# Covering a Hydrophobic Strip with a Charged End: A Two-Helix Binder on a Holliday Junction Resolvase

The target is a bacterial Holliday junction resolvase, an enzyme that cuts four-way DNA junctions. The binder is a 71-residue minibinder that lays two helices across one patch of its surface. Every structure and every binding effect described here is computed, not measured.

Target sequence: MGKMQRDKGARGERQLAEKLSKLLGVEAYRSCQYAGKEGAGDVLGVPGIHVESKYTERLNLYAAMDQAEEDCGKEIPVVFHRKNLRQWVAIVNLDQLVELARAIVEIVDD

Starting binder: HSEREREMEKIREEIERRKPLLKSLIPMAKTVRRMAEGGDPKLIRMASELEELVERVEASLIEKKEELAAL

Structure prediction before any mutation:
């Protein structure tokens, strides 16, 4: 991945972290630069949720979900995707929809 | 005065955070309930759980509004 694509990914992660922090009342932040930590989500500080960030014009949806599922451990894997000039969308397996909803309520309800 | 104002601001923030969550949960619960009309027991369970979450957030929102009004 070239420098321009890495910089776009980093900008996407910062944007997503800010948006999730405001939406959920948490202190979300980029995971990046954890040299010895593999499988961590792209954004941390969102309890119970494994965050994968994809800021790209072309998304292979199921490949992204497979990656999130492989890396999520016990957390709920969610892929957040954005294209230029579009809103962020959240992608979750249907079988975990209620689990995700409950996790979000727990975060907001403290 | 300062302590009371801080408490009021915290409660307002809690109210404002619960509003968009509820706004999302209600149509989600309604959609899943409609999907469950076919009788799939997994969908029926999901609908009930989402409806319970709606009720929880509605109750919490009412409680927070009452707390604010009492200050």
């Amino acid at each position: 991945m070239g420098k321009m694509q890495r910089d776009k990914g980093a900008r996407g992660e910062r944007q997503l972290a800010e948006k999730l922090s405001k939406l959920l009342g948490v202190e979300a932040y980029r995971s990046c630069q954890y040299a010895g930590k593999e499988g961590a989500g792209d954004v941390l500080g969102v309890p119970g949720i494994h965050v994968e960030s994809k800021y790209t014009e072309r998304l292979n949806l199921y490949a992204a979900m497979d990656q999130a599922e492989e890396d999520c451990g016990k957390e709920i894997p969610v892929v957040f995707h954005r294209k230029n000039l579009r809103q962020w969308v959240a992608i979750v397996n249907l079988d975990q929809l209620v689990e995700l909803a409950r996790a979000i309520v727990e975060i907001v309800d403290d | 005065h300062s302590e009371r104002e801080r408490e009021m601001e915290k409660i307002r923030e809690e109210i404002e955070r619960r509003k968009p969550l509820l706004k999302s949960l209600i149509p989600m619960a309604k959609t899943v309930r409609r999907m469950a009309e076919g009788g799939d027991p997994k969908l029926i369970r999901m609908a009930s759980e989402l409806e319970e979450l709606v009720e929880r957030v509605e109750a919490s929102l009412i409680e927070k509004k009452e707390e604010l009004a009492a200050l």

The covered surface is mostly greasy. The target offers Leu23, Leu24 and Gly25 on one side, Leu97, Val98 and Ala101 on another, and Val105 and Val108 between charged neighbors: Arg102, Glu106 and Asp109. In the starting design, helix 1 of the binder brings Arg17, Arg18, Leu21 and Met28 to this patch, and helix 2 brings Met46, Glu49, Leu50, Leu53, Arg56, Val57 and Ser60. The starting design is the first current lead. Each mutant is compared with the current lead and replaces it only if it is predicted to be better.

## Helix 1 beside Val105 and Val108

Q: On helix 1, Leu21 rests against the target's Val105 and Val108, while Leu25 only grazes Ala101 and Val105. What does Leu21Val/Leu25Lys do?

A: The mutant is predicted to bind far more weakly, so the starting design remains the current lead. The model settles on no reliable placement, so the new contacts cannot be read. A likely reason is that valine is shorter than leucine and lysine brings a charge to a nonpolar area; the two effects are not separated.

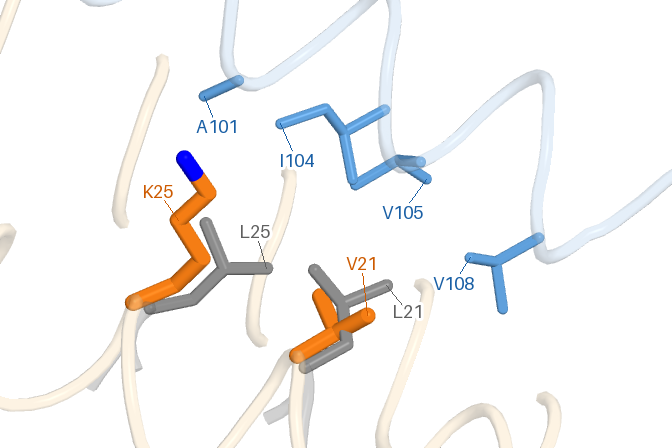
Leu21Val/Leu25Lys, laid onto the earlier design's pose, with old side chains gray, new ones orange, and the target's Ala101, Ile104, Val105 and Val108 blue. Here and below, any dashes link polar atoms that lie close in one sampled model; a bond that most other predictions lack is treated as absent in the text.

Q: Arg17 lies along the target's Leu24, Gly25 and Val108. Its neighbor Arg18 hydrogen-bonds to the backbone of Val108 and forms a salt bridge with Asp109. What follows from Arg17Gln/Arg18Trp?

A: The predicted effect is strongly negative, and the lead is unchanged. Again the modelled position is too uncertain to show what replaces the old contacts. Tryptophan has no positive charge to pair with the target's Asp109, which may be part of the loss.

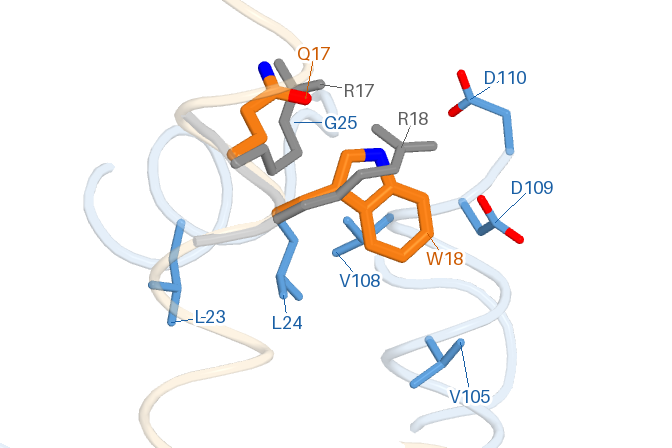
Arg17Gln/Arg18Trp, laid onto the earlier design's pose, near the target's Leu24, Gly25, Val108 and Asp109.

Q: What if Arg17Gln is paired instead with a gentler change, Leu21Ile?

A: The modelled interaction gets weaker, and the lead stays in place. Gln17 makes only light contact with the target's Leu23, Leu24 and Gly25, while Ile21 still packs, now against Ile104 and Val108. Elsewhere, the binder's Lys42 gains a salt bridge with Asp95 and Ser60 loses its hydrogen bond to Asp109. The shorter glutamine probably covers less of the surface than arginine did.

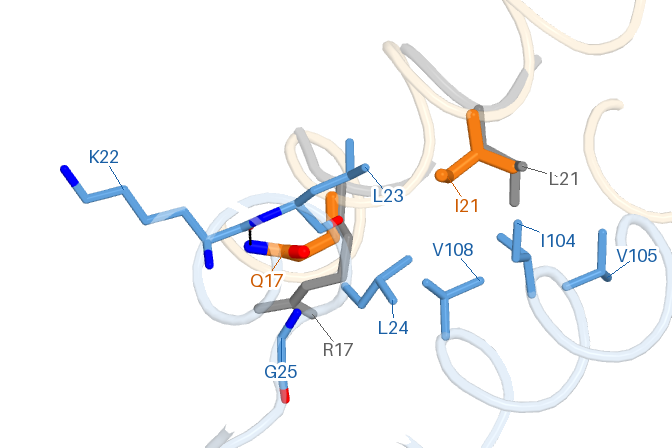
Arg17Gln/Leu21Ile beside the target's Leu23, Leu24, Gly25, Ile104 and Val108.

## The binder's outer positions and the middle of helix 2

Q: Glu13 on helix 1 and Leu71 at the chain's end have no lasting contact with the target. Does Glu13Gly/Leu71Val matter?

A: This mutant is predicted to be neutral, so it is not carried forward. Neither new residue reaches the target, which fits the flat result.

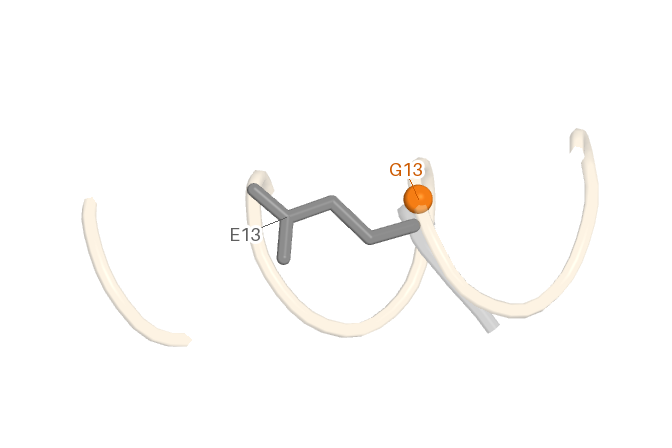
Glu13Gly on helix 1, with no target residue close enough to be drawn.

Q: Glu14, on helix 1, also makes no steady contact, but Leu53, on helix 2, packs against the target's Ala101, Arg102 and Val105. How does Glu14Ile/Leu53Ile fare?

A: It is predicted to weaken binding severely, and the lead does not move. Ile53 keeps Ala101 and Arg102 but loses Val105. The hydrogen bond from Arg18 to the Val108 backbone, Met28's packing on Leu97 and Ser60's bond to Asp109 also vanish, though Lys42 again pairs with Asp95. Isoleucine is as greasy as leucine, so its different shape may be what fits poorly here.

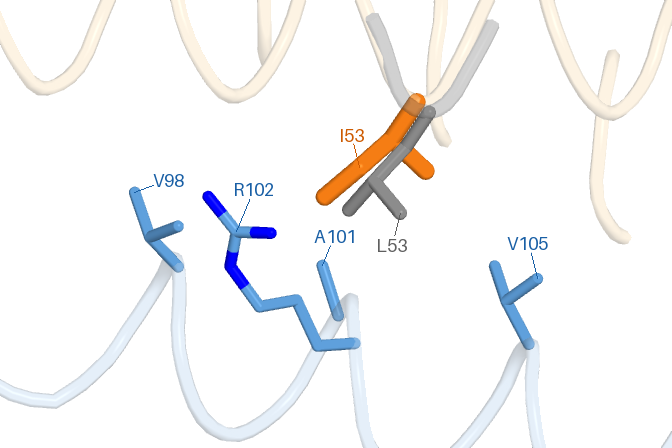
Leu53Ile beside the target's Val98, Ala101, Arg102 and Val105.

## Both helices around Val105

Q: Can an aromatic ring stand in for Arg17 if Leu25 is changed too, as in Arg17Tyr/Leu25Met?

A: The mutant is predicted to bind more weakly, leaving the lead as it was. Yet Tyr17 still packs on the target's Leu24, Gly25 and Val108, Met25 now packs on Val105, and Pro20 reaches Leu23. The one listed loss is Ser60's hydrogen bond to Asp109. These contacts do not clearly explain the drop.

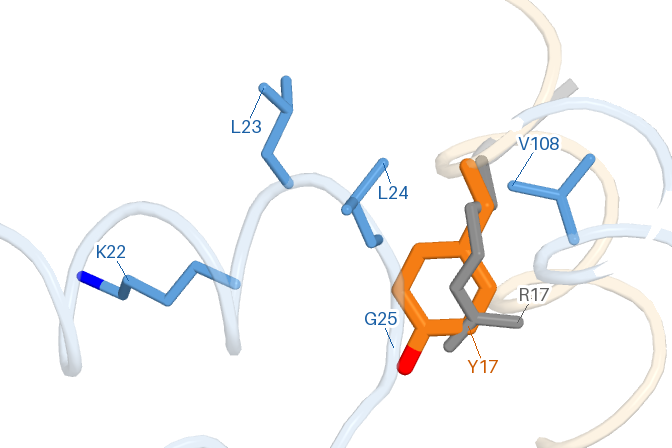
Arg17Tyr near the target's Leu24, Gly25 and Val108.

Q: Arg56 on helix 2 packs on the target's Val105 and forms salt bridges with Glu106 and Asp109, although the like-charged Arg102 is close. What does Arg17Gln/Arg56Val do?

A: The modelled interaction becomes much weaker, and the current lead holds. Val56 has no steady contact with the target, and Gln17 touches Gly25 and Val108 only lightly. Pro20 gains Leu23 while Met28 loses Leu97. Valine cannot form the salt bridges, a plausible contributor, but glutamine's share is unknown.

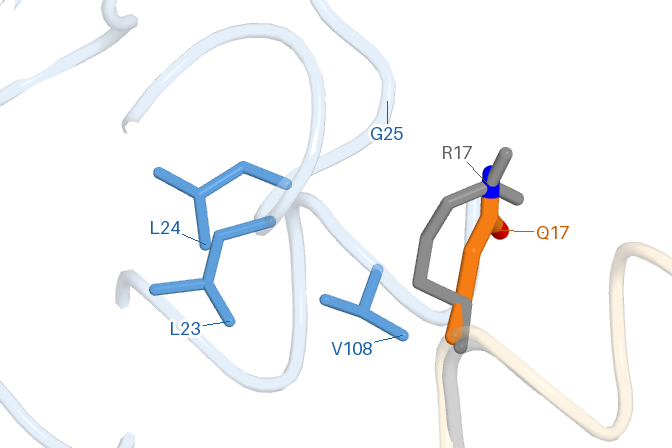
Arg17Gln near the target's Leu23, Leu24, Gly25 and Val108.

Q: Glu49 on helix 2 packs on the target's Val98, next to the surface that Leu53 covers. What happens with Glu49Asp/Leu53Ala?

A: The predicted effect is strongly negative, so nothing is carried forward. No dependable placement emerges for the mutant. Alanine is much smaller than leucine and probably leaves the area around Ala101, Arg102 and Val105 poorly filled; the aspartate's part cannot be told apart.

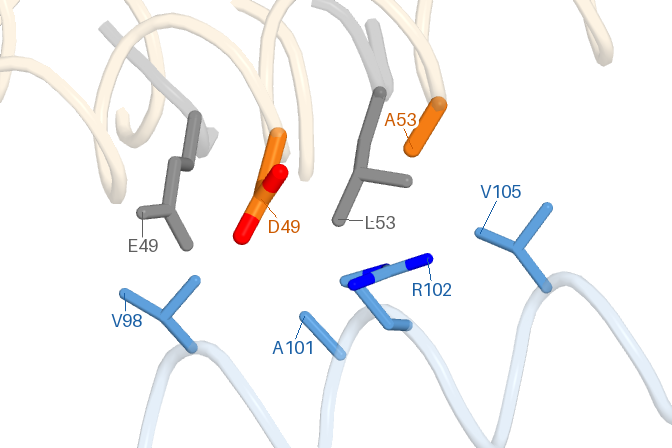
Leu53Ala/Glu49Asp, with the target's Val98, Ala101, Arg102 and Val105 drawn.

## Helix 2 near Leu94 and Val98

Q: Leu43 starts without a steady partner on the target, while Glu49 sits against Val98. What does Leu43Tyr/Glu49Ser bring?

A: It is predicted to bind more tightly, and both changes enter the new current lead. Tyr43 now packs on the target's Leu94, Ser49 keeps its place against Val98, and Lys42 pairs with Asp95. The added aromatic contact is a reasonable explanation, but removing a negative charge at position 49 may also help. The Lys42 salt bridge alone is not enough, since it also appeared in mutants predicted to be weaker.

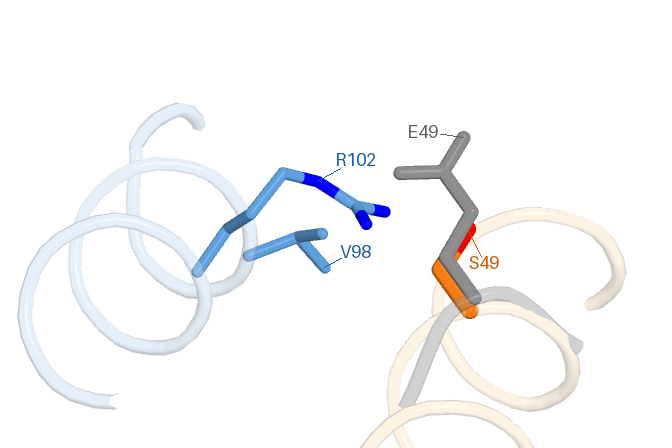
Glu49Ser beside the target's Val98 and Arg102.

Q: In this lead, Met46 packs on the target's Leu97 and Val98, and Val57 packs on Val105. How does Met46Leu/Val57Phe compare?

A: The mutant is predicted to be strongly deleterious, and the lead with Tyr43 and Ser49 stays. Its placement is too uncertain to trace any contacts. Phenylalanine is far bulkier than valine and may crowd the surface near Val105, though the change at Met46 could contribute.

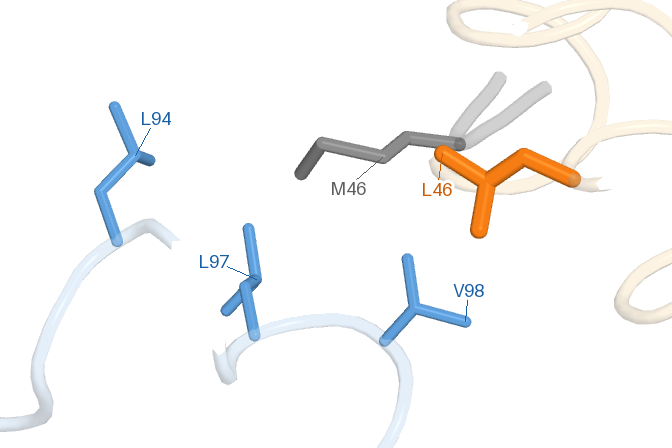
Met46Leu near the target's Leu94, Leu97 and Val98.

## Helix 1 near Leu23

Q: Neither Lys10 nor Pro20, both on helix 1, has a steady contact in the current lead. What does Lys10Glu/Pro20Ile do?

A: The modelled interaction gets stronger, and both changes join the lead. Glu10 still reaches nothing on the target, and Ile20 makes only slight contact with Leu23. That touch between nonpolar side chains may help, but the contacts explain little of the gain, and neither change can be credited alone.

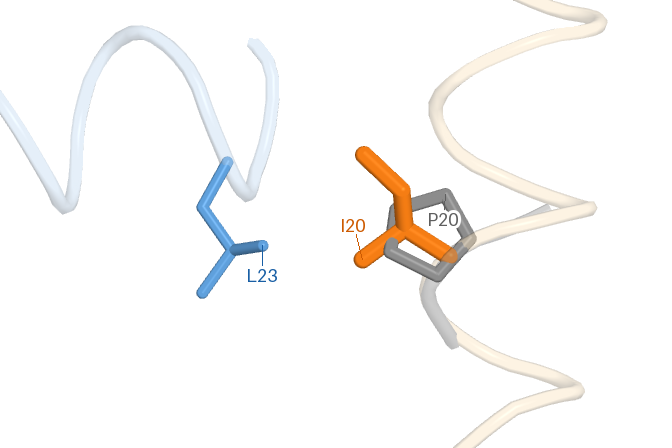
Pro20Ile beside the target's Leu23.

Q: What of two more helix 1 positions without target contacts, in Glu9Ile/Lys19Ser?

A: The predicted effect is close to nil, and the lead is kept. Ile9 and Ser19 stay as free of the target as the residues they replace.

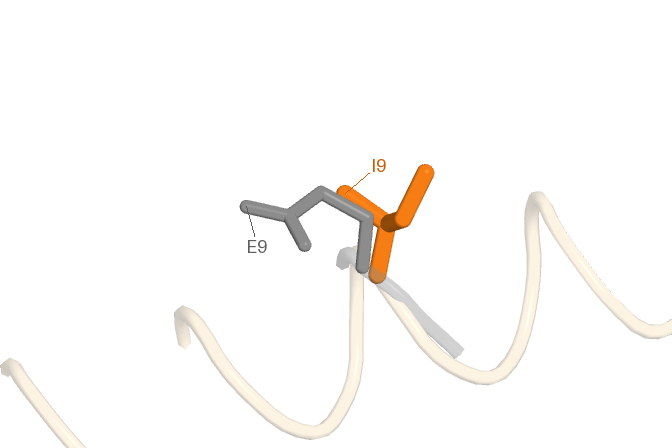
Glu9Ile on helix 1, with no target residue close enough to be drawn.

## From Asp109 back to Val98

Q: Arg18 now also packs on the target's Val108, besides its hydrogen bond there and its salt bridge with Asp109. Can Arg18Lys/Arg56Leu replace both arginines?

A: The mutant is predicted to bind more weakly, so both arginines remain in the lead. Lys18 keeps the salt bridge with Asp109 but loses both contacts with Val108. Leu56 barely meets Val105 and Asp109 and, being uncharged, gives up the salt bridges with Glu106 and Asp109. Lost charge pairing probably matters, though the two changes are not separated.

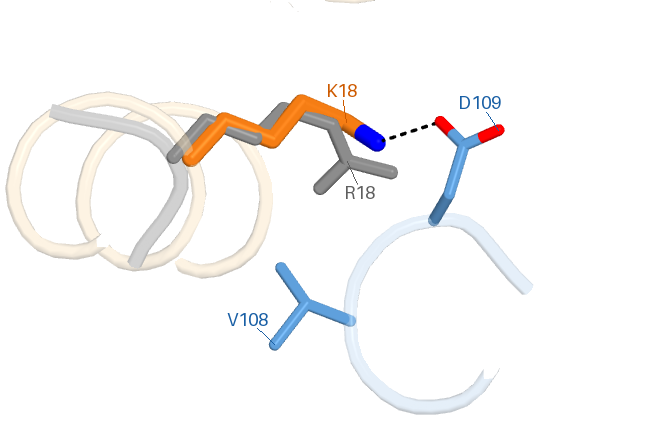
Arg18Lys beside the target's Val108 and Asp109.

Q: Does Glu9Ile behave differently alongside Ser48Thr on helix 2?

A: Binding is predicted to be essentially unchanged, and the lead stands. Neither new residue contacts the target. Met46 loses Leu97 and Ser49 loses Val98 in this model, yet the prediction does not shift, a reminder that a contact list is only a partial guide.

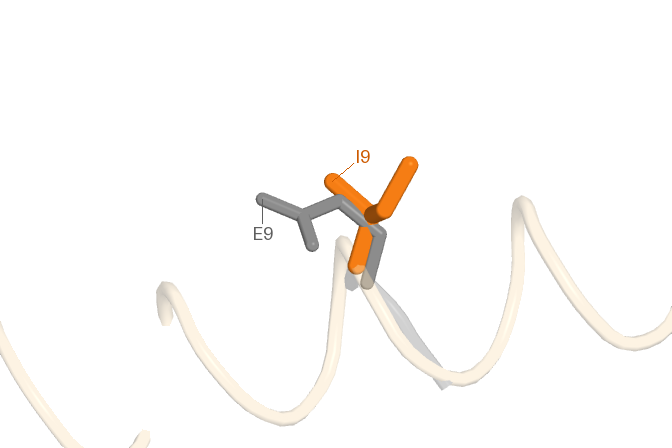
Glu9Ile, here from the mutant with Ser48Thr, with no target residue close enough to be drawn.

Q: Arg17 now packs on the target's Leu23, Leu24 and Gly25, and Ser49 on Val98. What does Arg17Tyr/Ser49Ile do?

A: It is predicted to weaken binding greatly, and the lead is retained. The model gives no trustworthy placement, so the cause stays open. Isoleucine is bulkier than serine and may fit badly by Val98, but the tyrosine could be equally responsible.

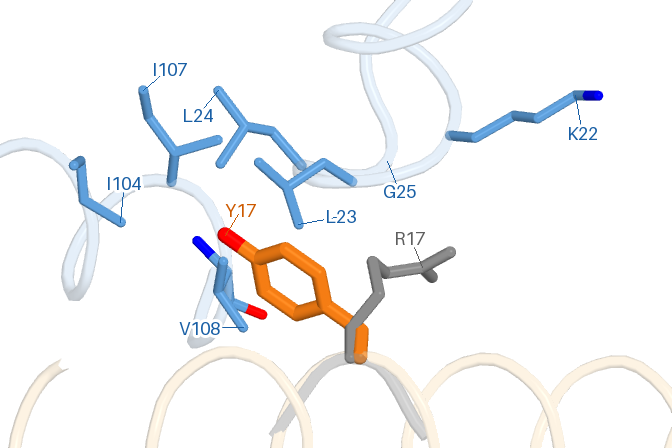
Arg17Tyr, laid onto the earlier design's pose, near the target's Leu23, Leu24, Gly25 and Val108.

Q: If the charge at position 56 is kept, is Met46His/Arg56Lys tolerated?

A: The predicted effect is negative, and the lead is not replaced. Lys56 still pairs with the target's Asp109 but loses Glu106 and Val105. His46 keeps Val98 and loses Leu97, and Ser49 no longer packs on Val98. Arg17 gains a hydrogen bond to the backbone of Lys22, evidently without making up the difference. Histidine is more polar than methionine, which may suit this greasy surface less well.

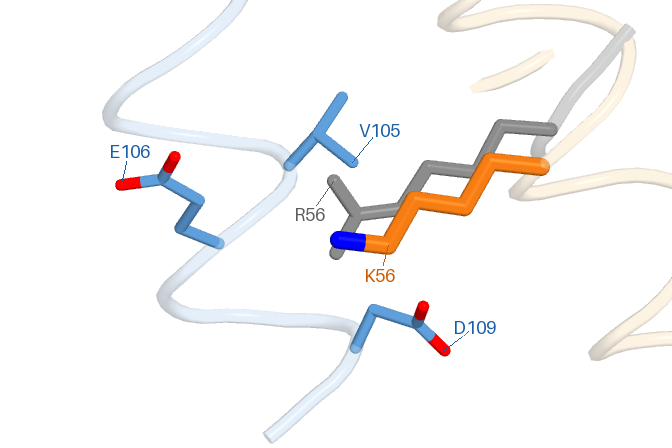
Arg56Lys beside the target's Val105, Glu106 and Asp109.

## The whole interface

With that mutant the series ends. The overall best is the lead carrying Leu43Tyr/Glu49Ser and Lys10Glu/Pro20Ile, predicted to bind more tightly than the starting design.

Final binder: HSEREREMEEIREEIERRKILLKSLIPMAKTVRRMAEGGDPKYIRMASSLEELVERVEASLIEKKEELAAL

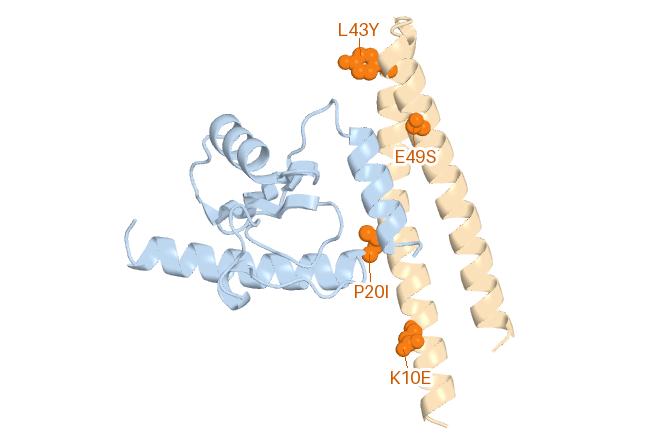
The whole final complex, with the target pale blue, the binder pale orange, and the side chains that differ from the start shown as orange spheres.

## What this target wants from a binder

The predictions favor a greasy center with positive charge at its acidic end. On helix 2, position 53 favors leucine: isoleucine and alanine both come with large predicted losses, each beside a second change. Methionine at 46 and valine at 57 are the safer choices, though their replacements were never tested alone. On helix 1, leucine at 21 is likewise favored over valine or isoleucine, with the same doubt.

Arginine is favored at 17, 18 and 56. Neither glutamine nor tyrosine serves at 17 in any pairing tried. At 18 and 56, lysine keeps a salt bridge with the target's Asp109 but loses other contacts, and those mutants are predicted to be weaker.

Tyrosine at 43, near the target's Leu94, and a small serine at 49, against Val98, are favored as a pair. So are glutamate at 10 and isoleucine at 20, for reasons the contacts leave mostly unexplained. Met28, Leu50 and Ser60 also meet the target, but no change was tried there.

What to avoid is trimming the leucines that cover Val105, giving up the arginines near Asp109, or putting a charge at position 25. Positions 9, 13, 19, 48 and 71 look tolerant in the changes tried, so they offer freedom but little predicted gain.